Engineer: The target is a DUF2914 domain-containing protein from Fusobacteriia.

Target sequence: MKKLILIIMMVVAGFTAYSQQDYNLERALLTDNVVNREPGLSTSKFNLYSKGYFYTEFKNIGEERTIYHNWYYLGEEDEKTLTASVELKIAGFRWRTWSTKHLYLPGKWKVEVVDDEDNLITETTFTVE

Starting minibinder: QDGSNNVNVDAIGKNKLEAELSLGDKTKTKIIFANGTITIEPKDEDEDLPATVTAEKKDGILKVTAKSKDLPTQILTLVPPPYDLSKQ

Backbone model:
């Protein structure tokens, strides 16, 4: 049951740009800490005014690529409001990258990962209470 | 072959925004926008600045660029809240 996010991320559903399972996106998760470049436990719930960590790991990238962590607040009818866009360069055999965001609004949020052609790689929705 | 980076994004209010960029595991630069002024400082006072960091604000959006000789260029776009939502 707590593995639903991992299952979703391993399923390519209508977007061929999600990830190449063995070559690009290895991990993606929300957590409340990163220590020595490794994430803490995955969570989809955060306290108001806390810091959210979105952690992504890519493998077998080779040449440098550009991806973005886009943090959205979800308003009425899940209308997206961009709160931060973080451009991240990734390369090589293994690249671990994360961004953090101050969660100053209660309710629903989303983080999307996109490449430089606006292809959606993954997305995760979470709540702030 | 094994790399990492991270970006810490904090937003306090319309007239104040902070961000912290980490380049590799050790190097941090704080970017502060307050009262129309952008300040860029090393997080650790005893170290040289690890990167050239520039920032510009246009149409309420803050764009920060960090250039380093050892790591890829980082670009960060911050959209501050219209007012201090943490005080509601």
């Amino acid at each position: 049951m707590k593995k639903l996010i991992l299952i979703i991320m391993m399923v390519v559903a209508g977007f061929t740009a999600y990830s190449q399972q063995d070559y690009n996106l290895e991990r993606a998760l929300l957590t409340d800490n990163v220590v020595n470049r490794e994430p803490g436990l995955s969570t989809s719930k955060f306290n108001l005014y806390s810091k959210g960590y979105f952690y992504t790991e890519f493998k077998n990238i080779g040449e440098e690529r550009t991806i973005y962590h886009n943090w959205y607040y979800l308003g009425e009818e899940d209308e997206k409001t961009l709160t931060a866009s973080v451009e991240l360069k990734i390369a090589g055999f293994r690249w671990r990258t994360w961004s953090t965001k101050h969660l100053y609004l209660p309710g629903k949020w989303k983080v999307e990962v996109v490449d430089d052609e606006d292809n959606l790689i993954t997305e995760t929705t979470f709540t702030v209470e | 072959q094994d790399g990492s980076n991270n970006v810490n994004v904090d937003a306090i209010g319309k007239n104040k925004l902070e961000a912290e960029l980490s380049l590799g595991d050790k190097t941090k630069t704080k970017i502060i926008f307050a009262n129309g002024t952008i300040t860029i400082e090393p997080k650790d006072e005893d170290e040289d600045l690890p990167a050239t960091v520039t920032a510009e604000k246009k149409d309420g959006i803050l764009k920060v660029t960090a250039k380093s000789k050892d790591l890829p260029t980082q670009i960060l776009t911050l959209v501050p809240p219209p007012y201090d939502l943490s005080k509601q």

Analyst: Every structure and binding effect discussed here is a computational prediction, not a measurement.

Engineer: The first trial changes the binder by N6M, P72L, L78M and P81H. N6 rests on target W98, P72 on target E64, K89 and W95, and P81 on target Y104, while L78 grazes target T83 and A84. Are these changes tolerated?

Analyst: No, predicted affinity falls, so the starting design remains the parent, the best design so far. The variant has no reliable bound pose, and no single change can be blamed.

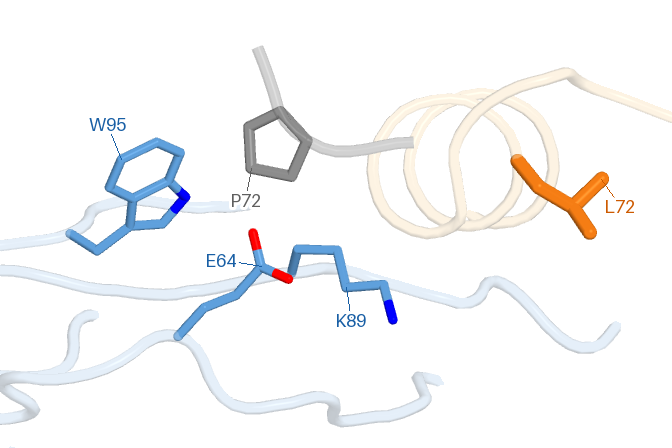
Binder P72L, overlaid on the parent's pose, with the old side chain gray, the new one orange and target E64, K89 and W95 blue. These views use one predicted model apiece and draw its polar contacts as dashes; the text goes by what most predictions agree on, which may be fewer bonds.

Engineer: Tell me what P72W alone does to affinity, replacing that proline against target E64, K89 and W95.

Analyst: It leaves predicted affinity about unchanged, and the parent stays. Tryptophan finds no steady contact, which suggests the proline's packing is dispensable.

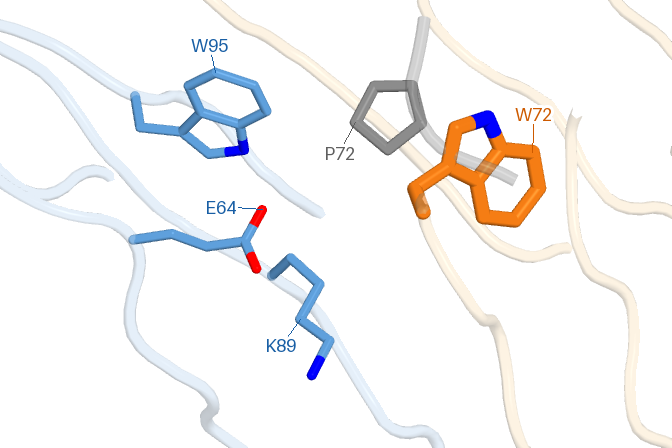
Binder P72W with target E64, K89 and W95.

Engineer: Binder N15 sits in a loop without steady target contact. Is it correct that N15D outperforms the parent?

Analyst: Incorrect; modelled binding is on par, and the change is not kept. Aspartate also lacks a target partner, so its charge probably matters little.

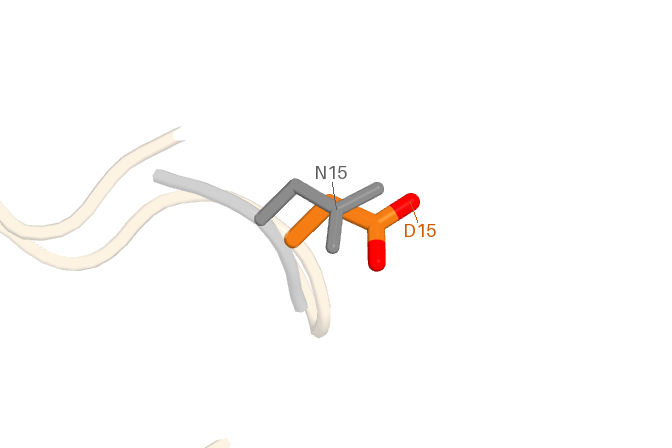
Binder N15D, with no target residue close enough to draw.

Engineer: N6T, P72A and P81A alter the loop residues touching target W98, the E64, K89 and W95 patch, and Y104, respectively. Is this version a better binder?

Analyst: No, it is predicted to be poorer, with no dependable pose. Since binder P72 can lose its contacts harmlessly, N6T and P81A are likelier causes, though neither is isolated.

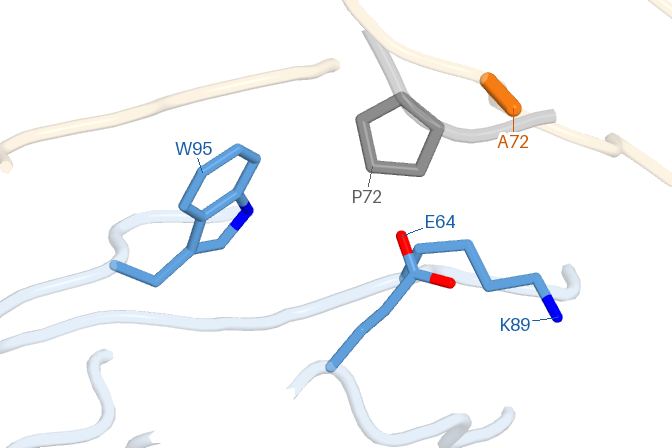
Binder P72A with target E64, K89 and W95.

Engineer: Next come G3S, S4D and L85S. Binder G3 makes backbone hydrogen bonds with target R94 and R96, S4 lies against target R37 and R96, and L85 against target Y104. Does this variant bind more poorly?

Analyst: Yes, computed binding weakens, and its placement is uncertain. Aspartate looks suited to those arginines, but any attraction is apparently outweighed, perhaps by a changed loop shape or lost leucine packing.

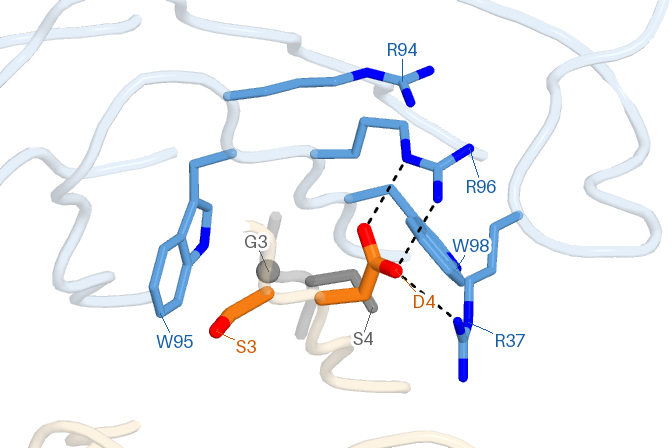
Binder S4D and G3S with target R37, R94, W95, R96 and W98.

Engineer: Binder S22, in the second strand, has no steady target contact. Is S22Q tolerated?

Analyst: Yes, and predicted affinity even improves, making this the parent. Glutamine makes no lasting contact itself, but binder D10 gains a salt bridge with target K51, so the benefit may be indirect.

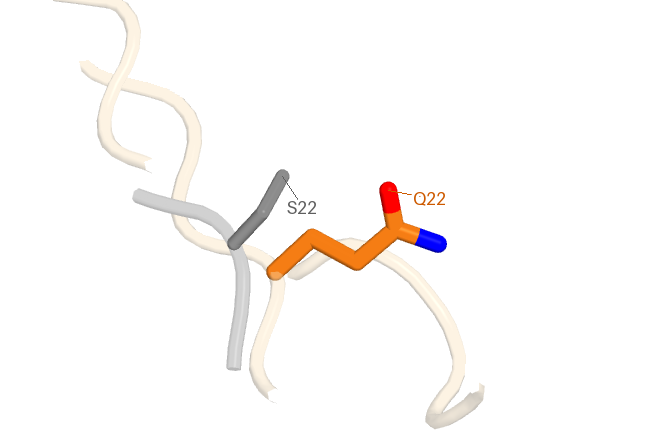
Binder S22Q, with no target residue close enough to draw.

Engineer: Binder D2 forms salt bridges with target R94 and R96, and D25 with target R37. N5 hydrogen-bonds along target W95 to W98, and L78 brushes target T83 and A84. Tell me what D2A, N5R, D25T and L78K do together.

Analyst: They lower predicted affinity sharply, leaving no credible pose. Removing acids and adding bases plausibly clashes with this arginine-rich surface, and replacing N5 may disturb its hydrogen bonds.

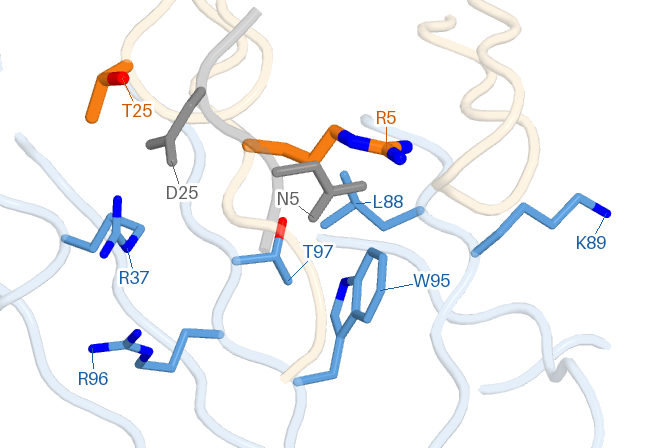
Binder N5R and D25T with target R37, L88, K89, W95, R96 and T97.

Engineer: Binder Q1 touches target G92 and pairs with the backbone of target F93 and R94. N8 hydrogen-bonds to target T100, and P81 rests on target Y104. Is it correct that Q1D, N8S and P81D together outperform the parent?

Analyst: Incorrect; predicted binding is on par, so the parent stays. Binder D1 only skims the target, S8 keeps the hydrogen bond, and D81 forms a salt bridge with target K101 while touching and hydrogen-bonding to target Y104. Binder I75 and T77 lose their backbone bonds to target E87 and S85, so gains and losses may cancel.

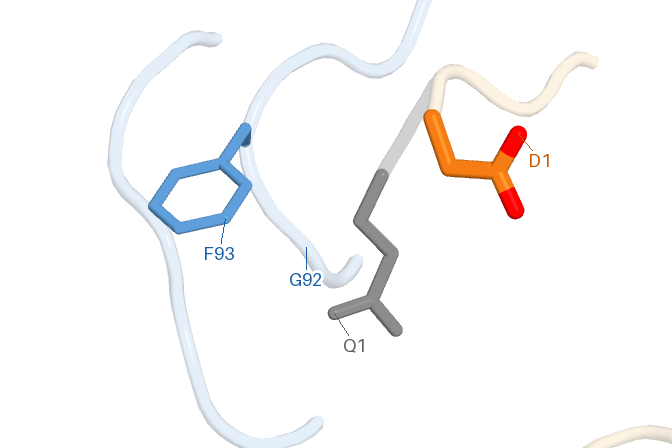
Binder Q1D with target G92 and F93.

Engineer: P81W alone replaces the proline against target Y104. Is that a better binder?

Analyst: No, it is modelled as poorer, with no reliable pose. Aromatic rings can stack on tyrosine, but this loop may need proline's compactness or its constrained backbone.

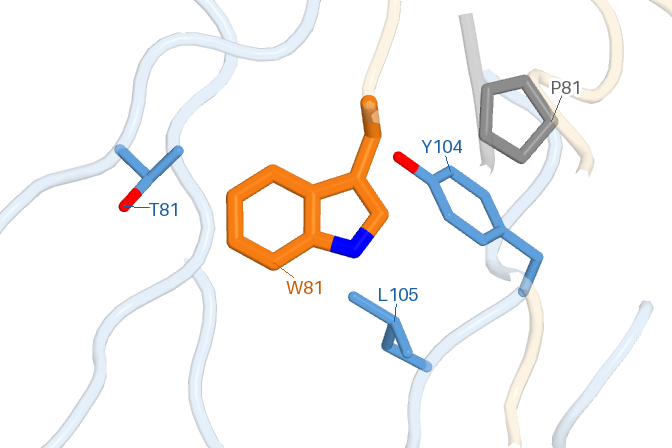
Binder P81W with target T81, Y104 and L105.

Engineer: K43E, L62F, T65I and L76F all fall in binder strands. Of the old residues, only L76 steadily touches the target, at V86. Is it true that this variant binds more poorly?

Analyst: No, it is predicted to bind more strongly and becomes the parent. Binder F76 still lies on target V86, while binder D10 leaves target K51 for a salt bridge with K101 and a hydrogen bond to the H102 backbone. A larger hydrophobic side chain may cover the valine better, or the other changes may steady the fold; their effects cannot be separated.

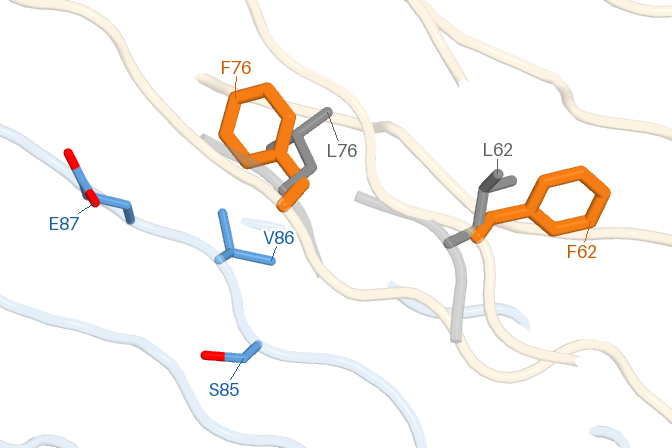
Binder L76F and L62F with target S85, V86 and E87.

Engineer: Binder T77, in the seventh strand, pairs backbone to backbone with target S85. Is T77A tolerated without loss of affinity?

Analyst: No, predicted affinity drops. Alanine only grazes target S85, and binder I12 and E18 lose contact with target H102. Threonine's beta-branched side chain favors an extended backbone, so it probably helps hold the strand in its pairing shape.

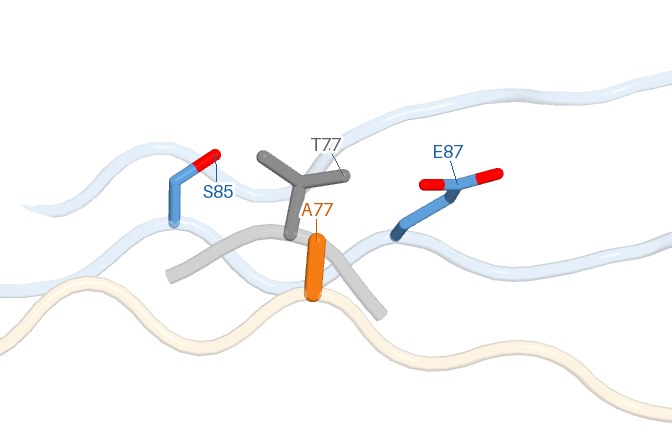
Binder T77A with target S85 and E87, the parent overlaid on the new pose.

Engineer: Tell me what S4D does by itself, where the binder's serine lies against target R37 and R96.

Analyst: It lowers computed affinity, even though aspartate forms salt bridges with both arginines. Binder Q1 loses a backbone bond to target R94, D2 stops packing on that arginine, and D10 stops packing on target K101. The new charge pairs may come at the expense of the surrounding fit.

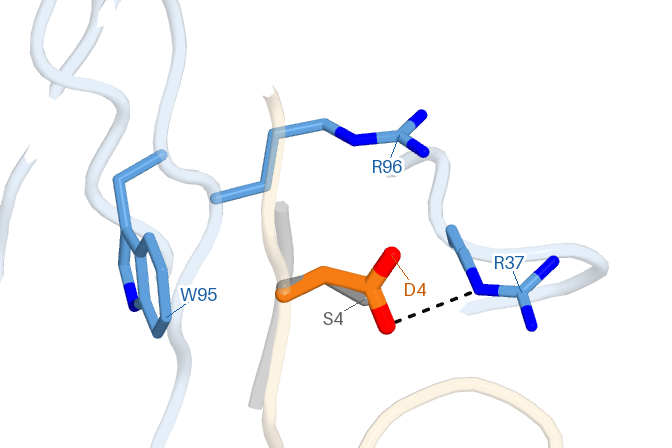
Binder S4D with target R37, W95 and R96.

Engineer: Binder P42 lies in the fourth strand, without steady target contact. Is it correct that P42V outperforms the parent?

Analyst: Correct, by a large predicted margin, and it becomes the parent. Valine makes no steady target contact either. Elsewhere, binder N8 meets target S99, E20 forms a salt bridge with target K51, and Q22 hydrogen-bonds to the target V34 backbone, while binder Q1 and N5 give up some hydrogen bonds. Proline lacks the backbone NH used in sheet pairing, so valine may regularize the binder's sheet and position its binding face better.

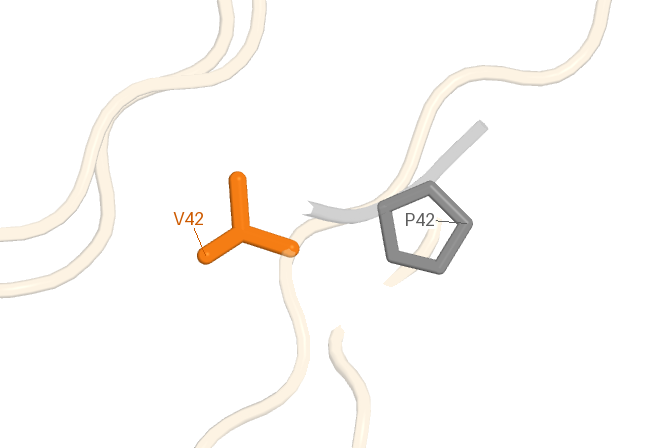
Binder P42V, the parent overlaid on the new pose, with no target residue close enough to draw.

Engineer: Now take A19V, P50T and L85I. Binder A19 and P50 are strand residues without steady target contacts, while L85 sits in a loop against target H102 and Y104. Is this the better binder?

Analyst: Yes, predicted binding improves, and it becomes the parent. Binder I85 keeps those partners and adds target Y49, and N5 reaches target L88, although P82 and Y83 lose contacts with target Y104. Binder V19 and T50 remain off the interface. Better strand formers and a better hydrophobic fit could both contribute.

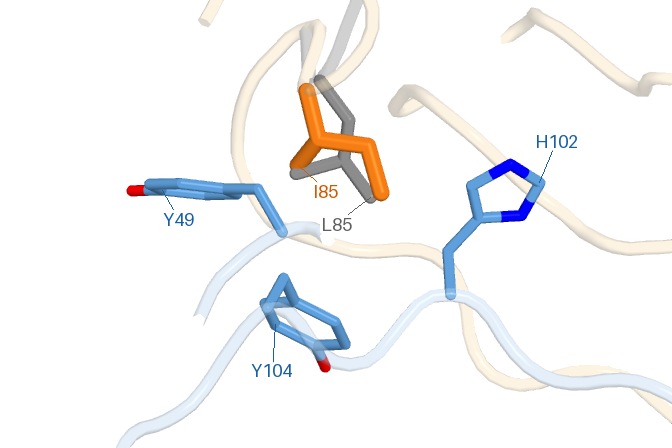
Binder L85I with target Y49, H102 and Y104.

Engineer: Binder G3 and Q22 hydrogen-bond to the target backbone at R96 and V34, respectively. S4 touches target R37, and Y83 both touches and hydrogen-bonds to target Y49. Does combining G3P, S4D, Q22S and Y83P weaken binding?

Analyst: Yes, greatly in the prediction, with no trustworthy pose. Proline cannot donate a backbone hydrogen bond or replace a tyrosine ring. S4D is also unfavorable alone and Q22S undoes an earlier gain, so several penalties may add up.

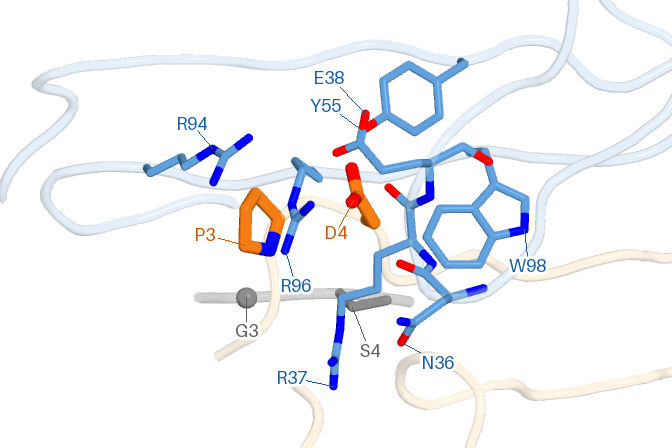
Binder S4D and G3P, overlaid on the parent's pose, with target residues including R37, R94 and R96.

Engineer: Binder P81 still rests on target Y104. Is P81K tolerated?

Analyst: No, predicted affinity falls steeply, and no pose is convincing. As with tryptophan, a bigger side chain may disrupt the loop. Lysine might also repel target K101, which pairs with aspartate at this position in the earlier neutral trial.

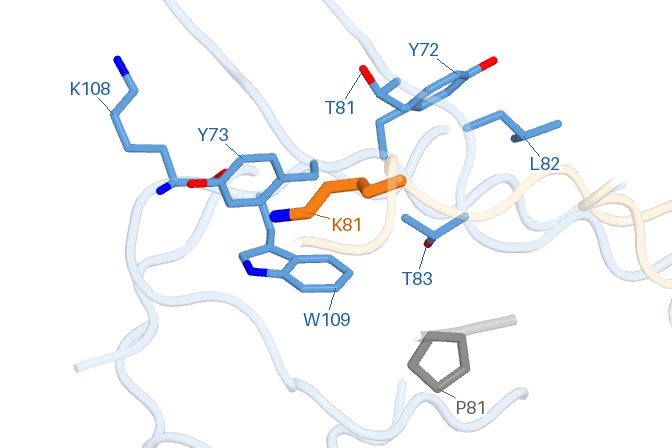
Binder P81K, overlaid on the parent's pose, with target residues including T81, L82, T83 and K108.

Engineer: Binder Q22 bonds to the target V34 backbone, F76 covers target V86, and Q88 touches target Y49. Tell me what Q22Y, F76N and Q88W do to affinity.

Analyst: They lower it in the model. Binder Y22 trades the hydrogen bond for packing on target W98, N76 and W88 keep the old partners, and I85 loses target Y49. The missing bond or a polar asparagine against hydrophobic valine could be responsible.

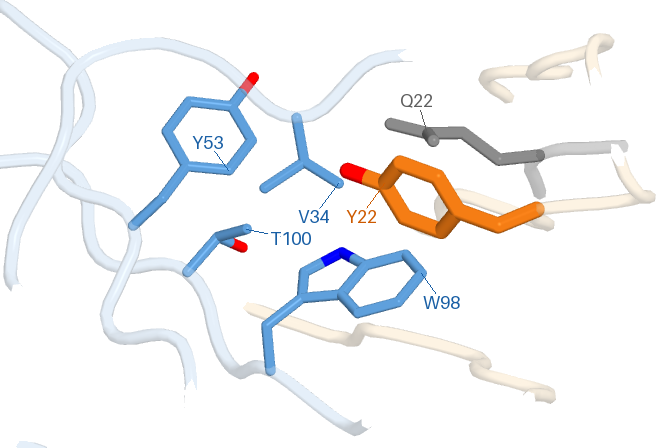
Binder Q22Y with target V34, Y53, W98 and T100.

Engineer: T77S removes a methyl group from the binder residue paired with target S85. Is it correct that this outperforms the parent?

Analyst: Incorrect; it is predicted to underperform, although the backbone bond survives. The contacts do not explain the loss. Serine and alanine both lack beta branching, which suggests threonine's shape matters and a hydroxyl is not enough.

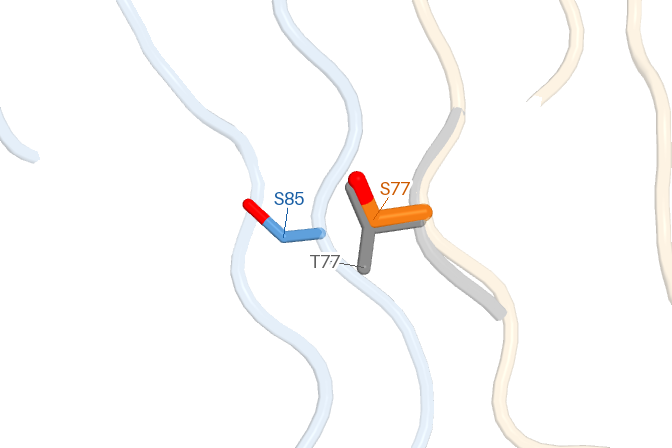
Binder T77S with target S85.

Engineer: Consider E18R, P72S, I75K and F76Y. Binder E18 forms a salt bridge with target K51 and a hydrogen bond with target H102. P72 touches target K89 and W95, I75 pairs with and leans on target E87, and F76 covers target V86. Does this variant bind more poorly?

Analyst: Yes, predicted binding is far weaker. Binder R18 loses the glutamate's bonds and puts positive charge beside target K51. S72 swaps target W95 for a hydrogen bond to target E64, K75 and Y76 retain the old contacts, and binder Y83 loses target Y49. Charge repulsion is a plausible cause, but it is not isolated.

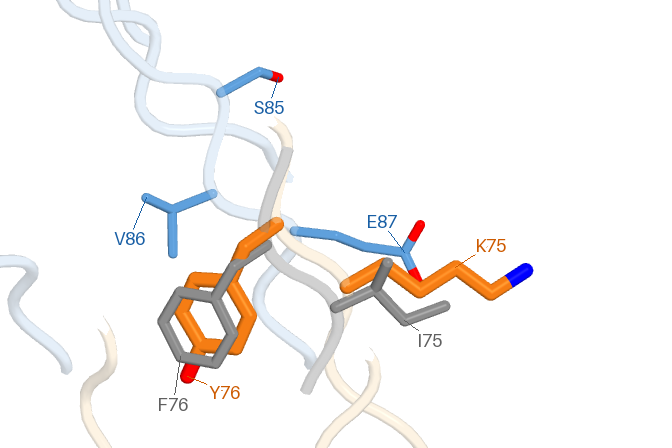
Binder I75K and F76Y with target S85, V86 and E87.

Engineer: Which design is best overall?

Analyst: The current parent, carrying A19V, S22Q, P42V, K43E, P50T, L62F, T65I, L76F and L85I. It is predicted to bind far better than the start, with a confidently modelled interface.

Final sequence: QDGSNNVNVDAIGKNKLEVELQLGDKTKTKIIFANGTITIEVEDEDEDLTATVTAEKKDGIFKVIAKSKDLPTQIFTLVPPPYDISKQ

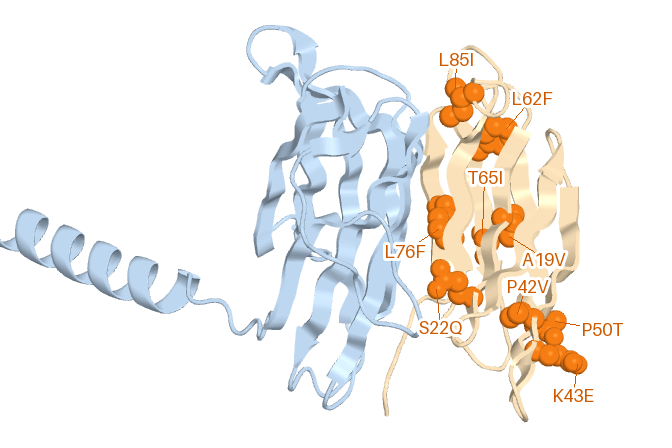
The final complex, with the target pale blue, the binder pale orange and side chains that differ from the start as orange spheres.

Engineer: What does this target want from a binder?

Analyst: The predictions favor a binder strand whose I75, T77 and V79 pair with the target backbone at E87, S85 and T83, with beta-branched threonine at 77 and hydrophobic F76 over target V86. They also favor good strand formers away from the interface, most clearly valine in place of binder P42.

The target's basic residues suit well-placed acids: binder D2 at target R37 and R96, D10 at target K101, and E18 and E20 at target K51. Binder G3, N5 and Q22 add hydrogen bonds to target R96, T97 and V34. Against the target's aromatic patch of Y49, H102 and Y104, the favored binder presents compact P81, aromatic Y83 and hydrophobic I85.

The predictions disfavor tryptophan or lysine at binder position 81, alanine or serine at 77, and aspartate at 4 despite its salt bridges. Less directly, the combined changes argue against placing positive charge near the target's arginines or its K51.